# Designing a nanobody against a Comamonas DUF3168 domain-containing protein

Target, the DUF3168 domain-containing protein from Comamonas: MTVPFYRVAKASPAVLAVLGDPEPRIYPWGENDDEECAYPYVTFRTDLLPSNVLAGRACADEGQLSIDIWAQSDQSAKAVRDALRNAIELHCYINTIRDMGRDPSTRSYRISLDVSWWVRRT

Starting nanobody, numbered sequentially along its chain: QVQLQESGGGLVQAGGSLRLSCAASGNTSSILFIGWYRQAPGKEREFVAGIVGGGTYYADSVKGRFTISRDNAKNTVYLQMNSLKPEDTAVYYCAALLRGSIPLYWGQGTQVTVSS

Folding the sequences together gives this model.
């Protein structure tokens, strides 16, 4: 069972504009550890939850998705946030969006999204 | 809904310049993305330049030669095309994505022809 975040995000013209076309700079957490990434870019981590008991026998699983946007300016970070939000909000519930500001050590701006994603089993 | 009307296309010699305009009307306050695509004969439509959140974005093939800008008072987006090459010959389309919408809205296109 996989949350289709990359596939859904890649289908958005706004995402392709801000993160790159045809292959947007969206990486699973850990896959970019040893390489320099061009800004802006996005990293994400997915945890699946067994949602069947709580959701009353739903035909879908719930995934928890932690998304981080990394950018060199506040404007760029917010443009990525808006593009991603528009691309995914019809497919999931956005629990929080946190503007983490400028990291003093890296001098990059970060915005974090926590998202609950429902994936149909069939 | 949004309507898009392109203008400014034409014939120009290589090395020349041309400025395209896209007038937007309708629900323009909800535009998340607005920009330009182009399609040469026998090829797929490709991204040229766009505006998201006040920032500008360009395909690698046009960086440094094309500049996109927007006049919000006129609801008009411009594509300034400099140092034109025959490879830039295409129909240029204005496109917009509205917040909460999945499909792009398209203009009718304007022909740009760059002669050698």

All structures here are computed, so every effect on binding is a prediction rather than a measurement.

## CDR1 and CDR2

Binder Leu32, in CDR1, packs against target Ala14, Asp82 and Asn86. What does swapping leucine 32 to phenylalanine do?

Prediction: The calculation strongly disfavors it. The ring adds target Ala83, but binder Val52 loses target Ala79, suggesting that the extra bulk shifts the nanobody.

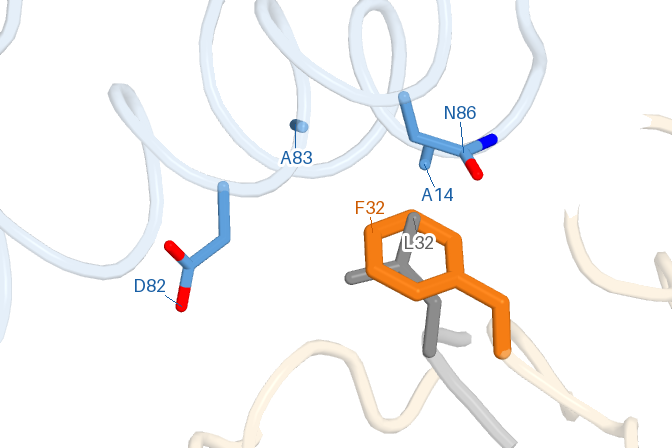
Leucine 32 to phenylalanine beside target Ala14, Asp82, Ala83 and Asn86, with the old side chain gray, the new one orange and target residues blue. Throughout, dashed lines are the polar contacts of just the one model drawn; the text counts only contacts that most of the models share.

In CDR2, Gly55 grazes target Gln75, and Tyr57 rests on target Ala17 and Val18. How do glycine 55 to threonine and tyrosine 57 to arginine fare together?

Prediction: This candidate is heavily disfavored and has no reliable pose. Arginine's charge may suit that nonpolar patch poorly, though neither swap is isolated.

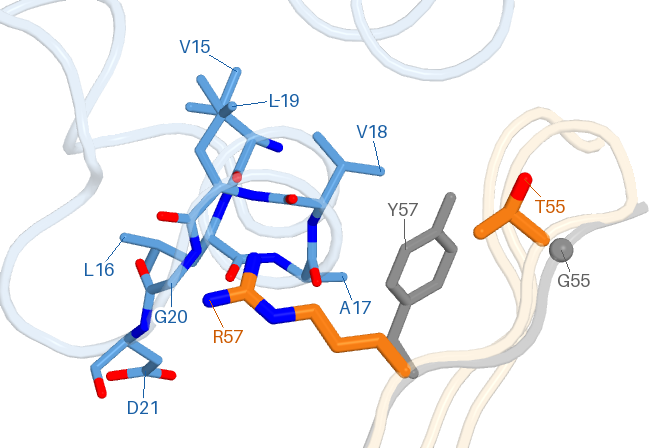
Tyrosine 57 to arginine and glycine 55 to threonine, overlaid on the earlier pose near target Ala17 and Val18.

What if the only swap is glycine 55 to valine, at that light contact with target Gln75?

Prediction: The calculation favors it, making it the current lead. Val55 packs against target Gln75 and Ala79, although binder Val52 loses target Ala14. The branched side chain probably fills space that glycine leaves empty.

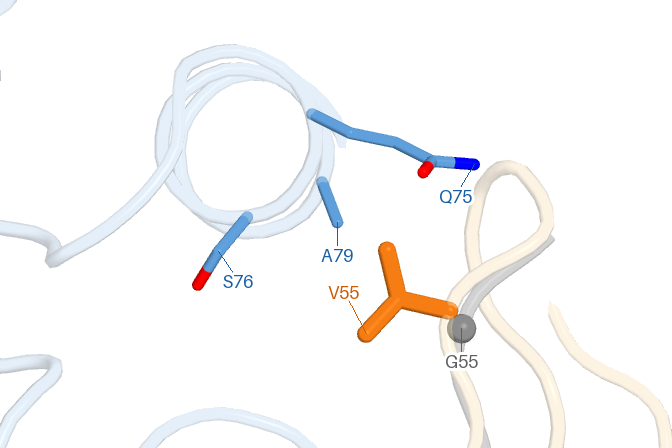
Glycine 55 to valine beside target Gln75, Ser76 and Ala79.

## Across the three loops

Binder Leu32 now contacts target Asp82 and Asn86, and Tyr57 keeps its patch. In CDR3, Arg99 brushes target Asn86, to which the Gly100 backbone hydrogen-bonds. What follows from leucine 32 to tyrosine, tyrosine 57 to glutamate, arginine 99 to glutamate and glycine 100 to serine?

Prediction: The set is strongly disfavored, and its placement is uncertain. Bulk at 32 and charge at 57 are both plausible causes.

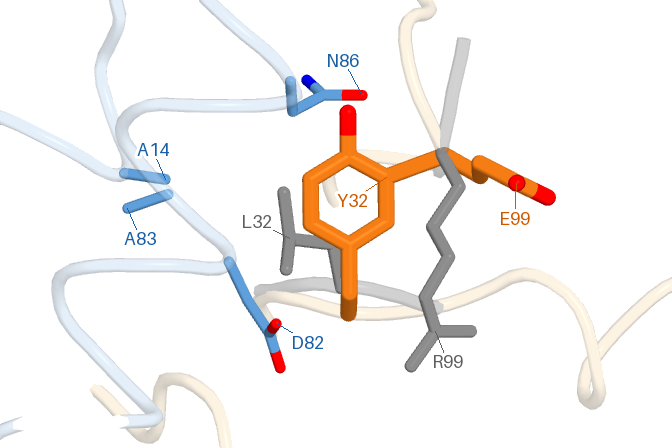
Leucine 32 to tyrosine and arginine 99 to glutamate, overlaid on the earlier pose near target Asp82 and Asn86.

How about tyrosine 57 to lysine, over target Ala17 and Val18, with arginine 99 to lysine, near target Asn86?

Prediction: The calculation disfavors the pair by a wide margin and finds no dependable pose. Position 99 keeps its charge, so suspicion falls on replacing the ring at 57.

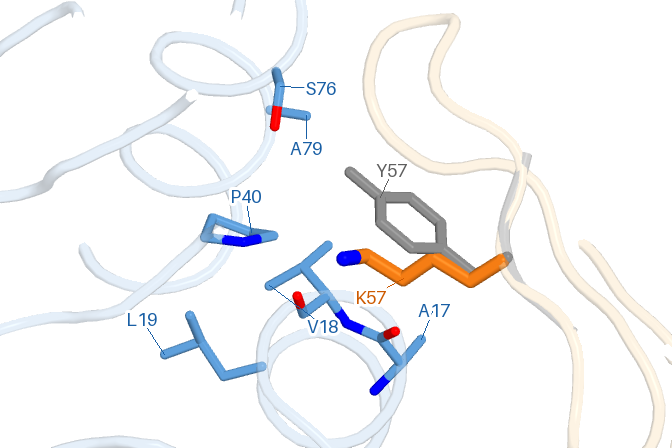
Tyrosine 57 to lysine, overlaid on the earlier pose near target Ala17, Val18 and Ala79.

Binder Gly53 hydrogen-bonds through its backbone to target Gln75, and Val55 covers target Gln75 and Ala79. Thr28 (CDR1) and Pro103 (CDR3) make no lasting contact. What comes of threonine 28 to isoleucine, glycine 53 to asparagine, valine 55 to alanine and proline 103 to glutamate?

Prediction: The calculation has no clear preference, so the lead stays. Asn53 packs on target Ala79 and hydrogen-bonds to Asp82, while Ala55 keeps only Gln75. Binder Gly54, Tyr57 and Ser101 also gain contacts, so gains and losses may cancel.

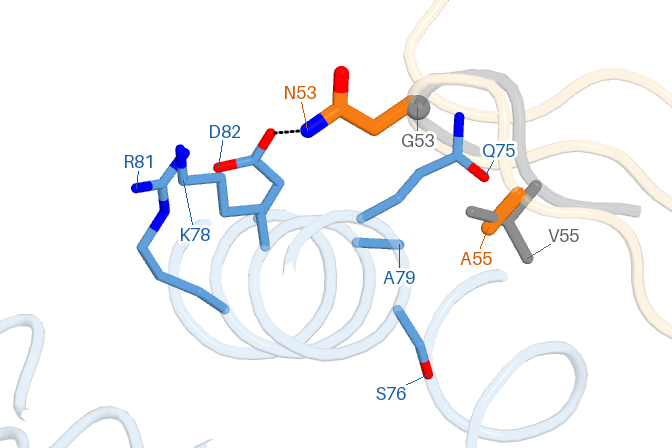
Glycine 53 to asparagine and valine 55 to alanine near target Gln75, Ala79 and Asp82.

Binder Leu32 and Tyr57 hold their usual patches, while Arg99 and Ser101 skim target Asn86. How does a candidate with leucine 32 to phenylalanine, tyrosine 57 to leucine, arginine 99 to asparagine and serine 101 to glycine compare?

Prediction: It is sharply disfavored. Phe32 adds target Ala14 and Ala83, and Leu57 retains Ala17 and Val18, but binder Gly53 and Gly100 lose their backbone hydrogen bonds. Crowding at 32 may again be responsible.

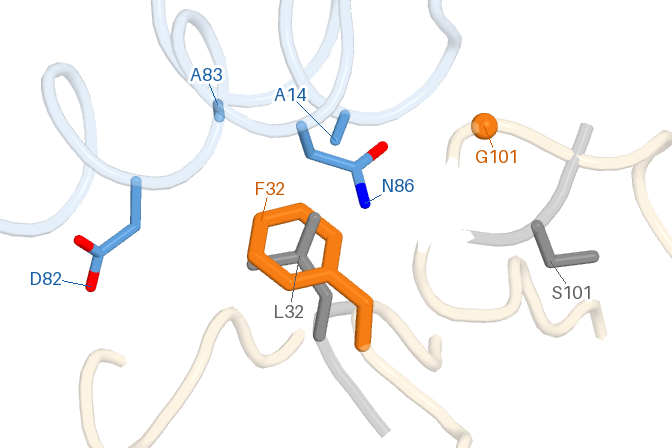
Leucine 32 to phenylalanine and serine 101 to glycine, with target Ala14, Asp82, Ala83 and Asn86.

Binder Leu104, in CDR3, lies against target Pro13. What happens with leucine 104 to proline plus tyrosine 57 to glutamate, over target Ala17 and Val18?

Prediction: Strongly disfavored by the calculation, this candidate has no convincing pose. Both swaps alter nonpolar contacts, and proline may also distort the loop.

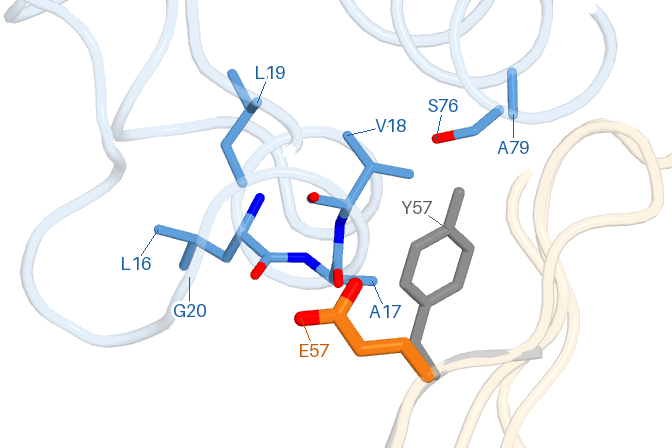
Tyrosine 57 to glutamate, overlaid on the earlier pose near target Ala17 and Val18.

## CDR3 near target Asn86

Binder Ser101 makes only glancing contact with target Asn86. Does serine 101 to glycine matter on its own?

Prediction: The calculation is indifferent, and the lead stands. Gly101 keeps the same faint contact, so the serine side chain seems to contribute little.

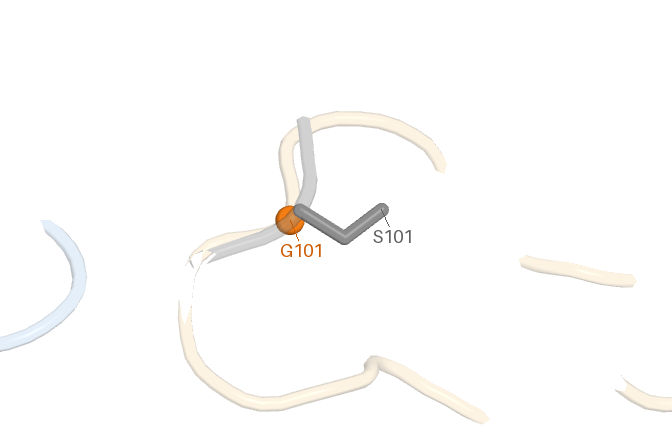
Serine 101 to glycine, with no target residue close enough to draw.

The binder's Gly53 and Gly100 backbones bond to target Gln75 and Asn86 respectively, with Arg99 and Ser101 skirting Asn86. What do glycine 53 to serine, arginine 99 to proline, glycine 100 to arginine and serine 101 to arginine produce?

Prediction: The combination is disfavored. Ser53 packs on target Ala79 and bonds to Asp82, while Arg100 keeps the backbone bond and forms a salt bridge with target Glu89. These contacts do not explain the decline.

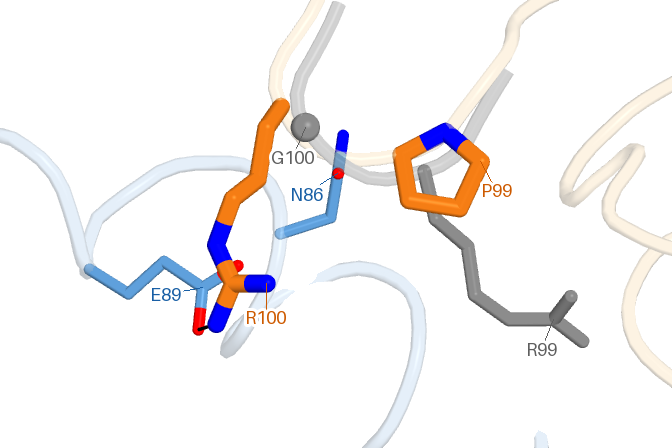
Glycine 100 to arginine and arginine 99 to proline near target Asn86 and Glu89.

## CDR2 and its neighbors

What does tyrosine 57 to isoleucine do alone, where the ring covers target Ala17 and Val18?

Prediction: The calculation disfavors it. Ile57 touches the same two residues, which suggests that a flat ring covers them better than a branched chain.

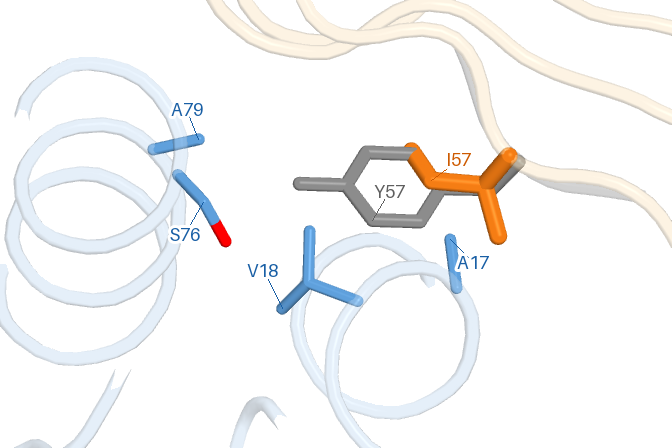
Tyrosine 57 to isoleucine beside target Ala17, Val18, Ser76 and Ala79.

Binder Phe33 (CDR1) packs on target Ala14 and Ala17, and Leu104 on Pro13. Gly53 bonds to target Gln75, which Gly54 grazes. What results from phenylalanine 33 to tyrosine, glycine 53 to aspartate, glycine 54 to alanine and leucine 104 to serine?

Prediction: This candidate is greatly disfavored, and it docks differently. Tyr33 meets target Leu90 and Trp118, Ser104 meets Leu90, and Asp53 forms salt bridges with target Arg120 and Arg121. These apparently fail to make up for the original contacts.

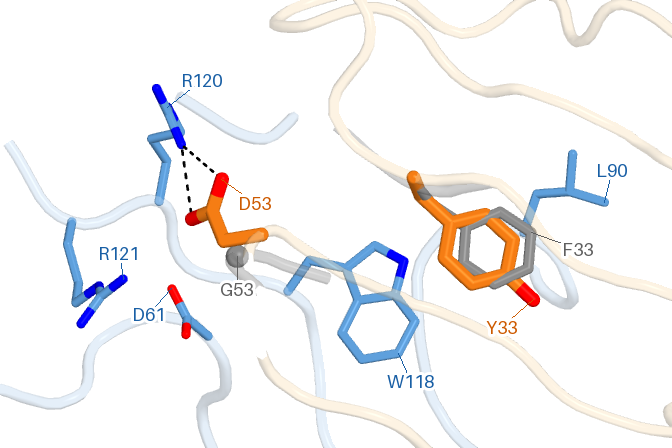
Phenylalanine 33 to tyrosine and glycine 53 to aspartate, with the earlier binder overlaid on the new pose near target Leu90, Trp118, Arg120 and Arg121.

What about glycine 53 to alanine and glycine 100 to proline, at the backbone bonds to target Gln75 and Asn86?

Prediction: The calculation strongly disfavors them and gives no trustworthy pose. Proline restricts the backbone and lacks an amide hydrogen, so it may break the Asn86 bond, though alanine could contribute.

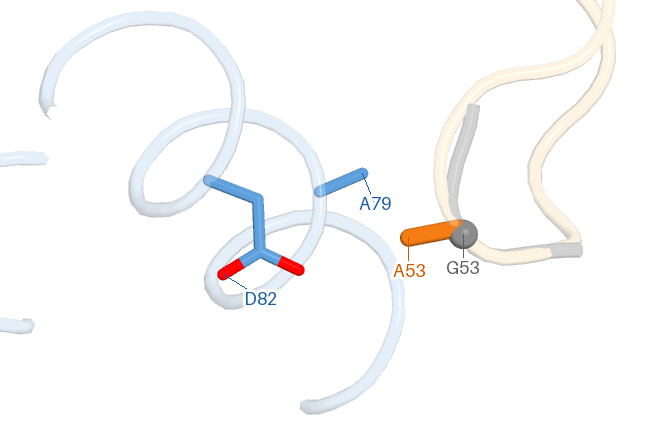
Glycine 53 to alanine, overlaid on the earlier pose near target Ala79 and Asp82.

Binder Gly53 bonds to target Gln75, Tyr57 covers Ala17 and Val18, Ser101 brushes Asn86, and Ile102 has no stable contact. How do glycine 53 to serine, tyrosine 57 to phenylalanine, serine 101 to glutamate and isoleucine 102 to glutamine fare?

Prediction: Favored by the calculation, all four enter the current lead. Ser53 hydrogen-bonds to target Asp82, Phe57 adds Ala79, and framework Phe47 gains target Asp21. Glu101 and Gln102 touch the target only lightly. A less polar ring plausibly suits the patch, but no single swap can take the credit.

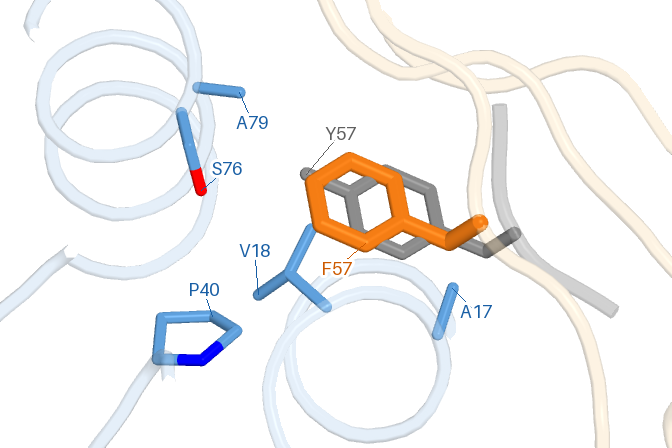
Tyrosine 57 to phenylalanine among target Ala17, Val18, Pro40, Ser76 and Ala79.

## The edges of the interface

Binder Glu101 just reaches target Asn86. What does glutamate 101 to leucine change?

Prediction: It is neither favored nor disfavored, so glutamate stays. Leu101 packs on target Leu90, a contact that seems too peripheral to matter.

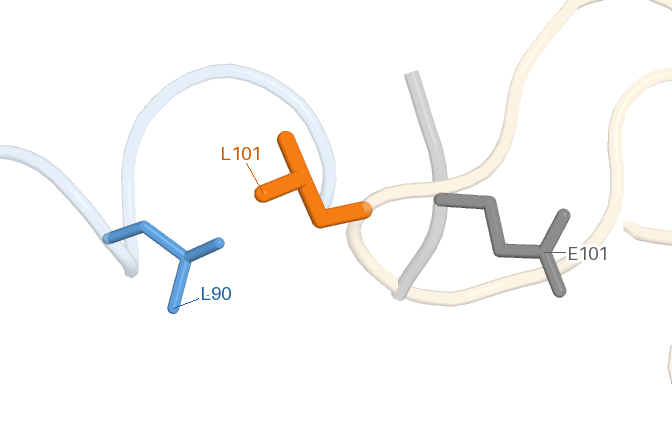
Glutamate 101 to leucine beside target Leu90.

Neither Thr56 in CDR2 nor Pro103 in CDR3 consistently touches the target. What is the effect of threonine 56 to proline with proline 103 to glutamate?

Prediction: The calculation favors the pair, which joins the lead. Neither new residue makes steady contact, but binder Phe57 gains target Pro40, and Glu101 and Gln102 form hydrogen bonds with target Asn86. The swaps may reshape the loops and position their neighbors better.

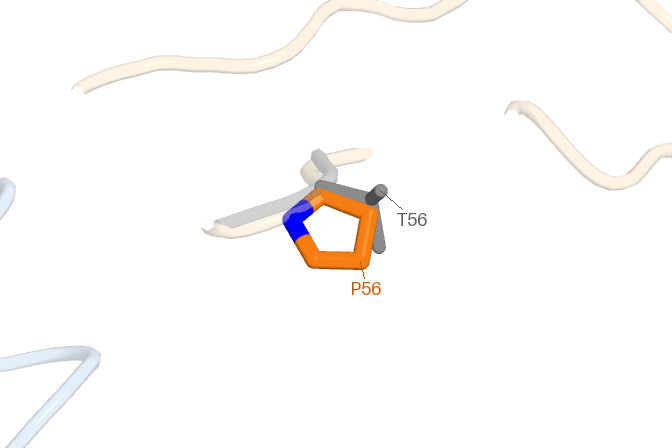
Threonine 56 to proline, with no target residue close enough to draw.

Binder Leu32 packs on target Asp82 and Asn86, and Val52 on Val18 and Ala79. Ser53 bonds to target Asp82, and Leu97 (CDR3) grazes target Pro13, Ala14 and Asn86. What follows from leucine 32 to phenylalanine, valine 52 to serine, serine 53 to tyrosine and leucine 97 to glutamate?

Prediction: The candidate is heavily disfavored and cannot be placed reliably. Two rings may crowd target Asp82, while serine weakens nonpolar packing.

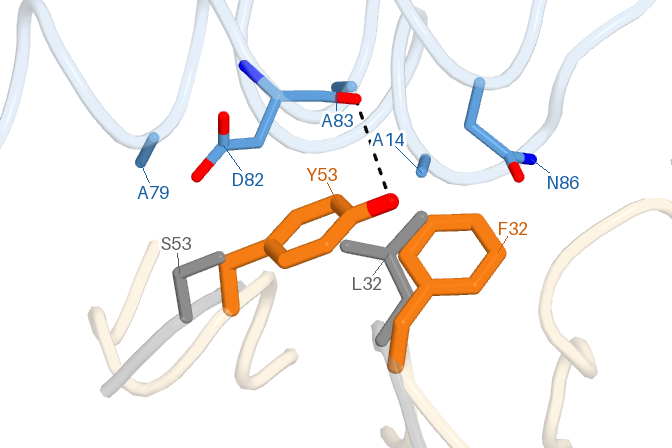
Leucine 32 to phenylalanine and serine 53 to tyrosine near target Ala79, Asp82 and Asn86.

## What the target wants

The best design carries Ser53, Val55, Pro56, Phe57, Glu101, Gln102 and Glu103. The calculation strongly favors it over the start and models its interface with confidence.

Final sequence: QVQLQESGGGLVQAGGSLRLSCAASGNTSSILFIGWYRQAPGKEREFVAGIVSGVPFYADSVKGRFTISRDNAKNTVYLQMNSLKPEDTAVYYCAALLRGEQELYWGQGTQVTVSS

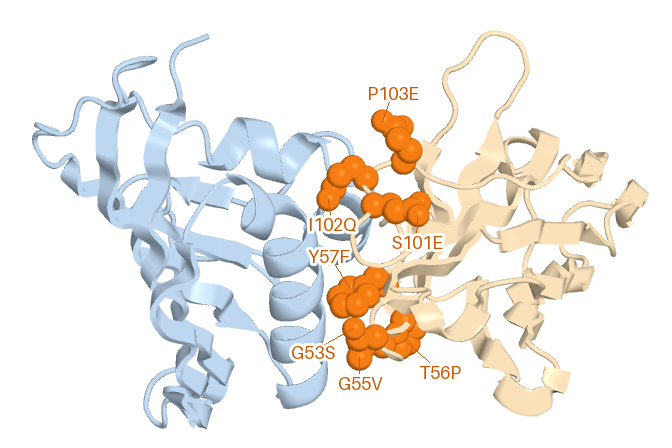
The final complex, with the target pale blue, the binder pale orange and side chains that differ from the start as orange spheres.

The predictions favor nonpolar coverage of the target's helical surface. Binder position 57 does best with a ring over target Ala17, Val18 and Ala79, and valine at 55 suits target Gln75 and Ala79. Binder Leu32, Phe33, Phe47, Val52 and Leu104 supply the remaining packing.

The favored polar contacts come from a small hydrogen-bonding side chain at binder 53, facing target Asp82, and from binder 100 to 102, which bond to target Asn86 largely through backbone atoms. Position 101 tolerates varied side chains.

The predictions argue against a ring at binder 32 and isoleucine at 57. Charge at 57 and proline at 100 or 104 also look risky, though they appear only alongside other swaps. New salt bridges do not by themselves make a candidate favored.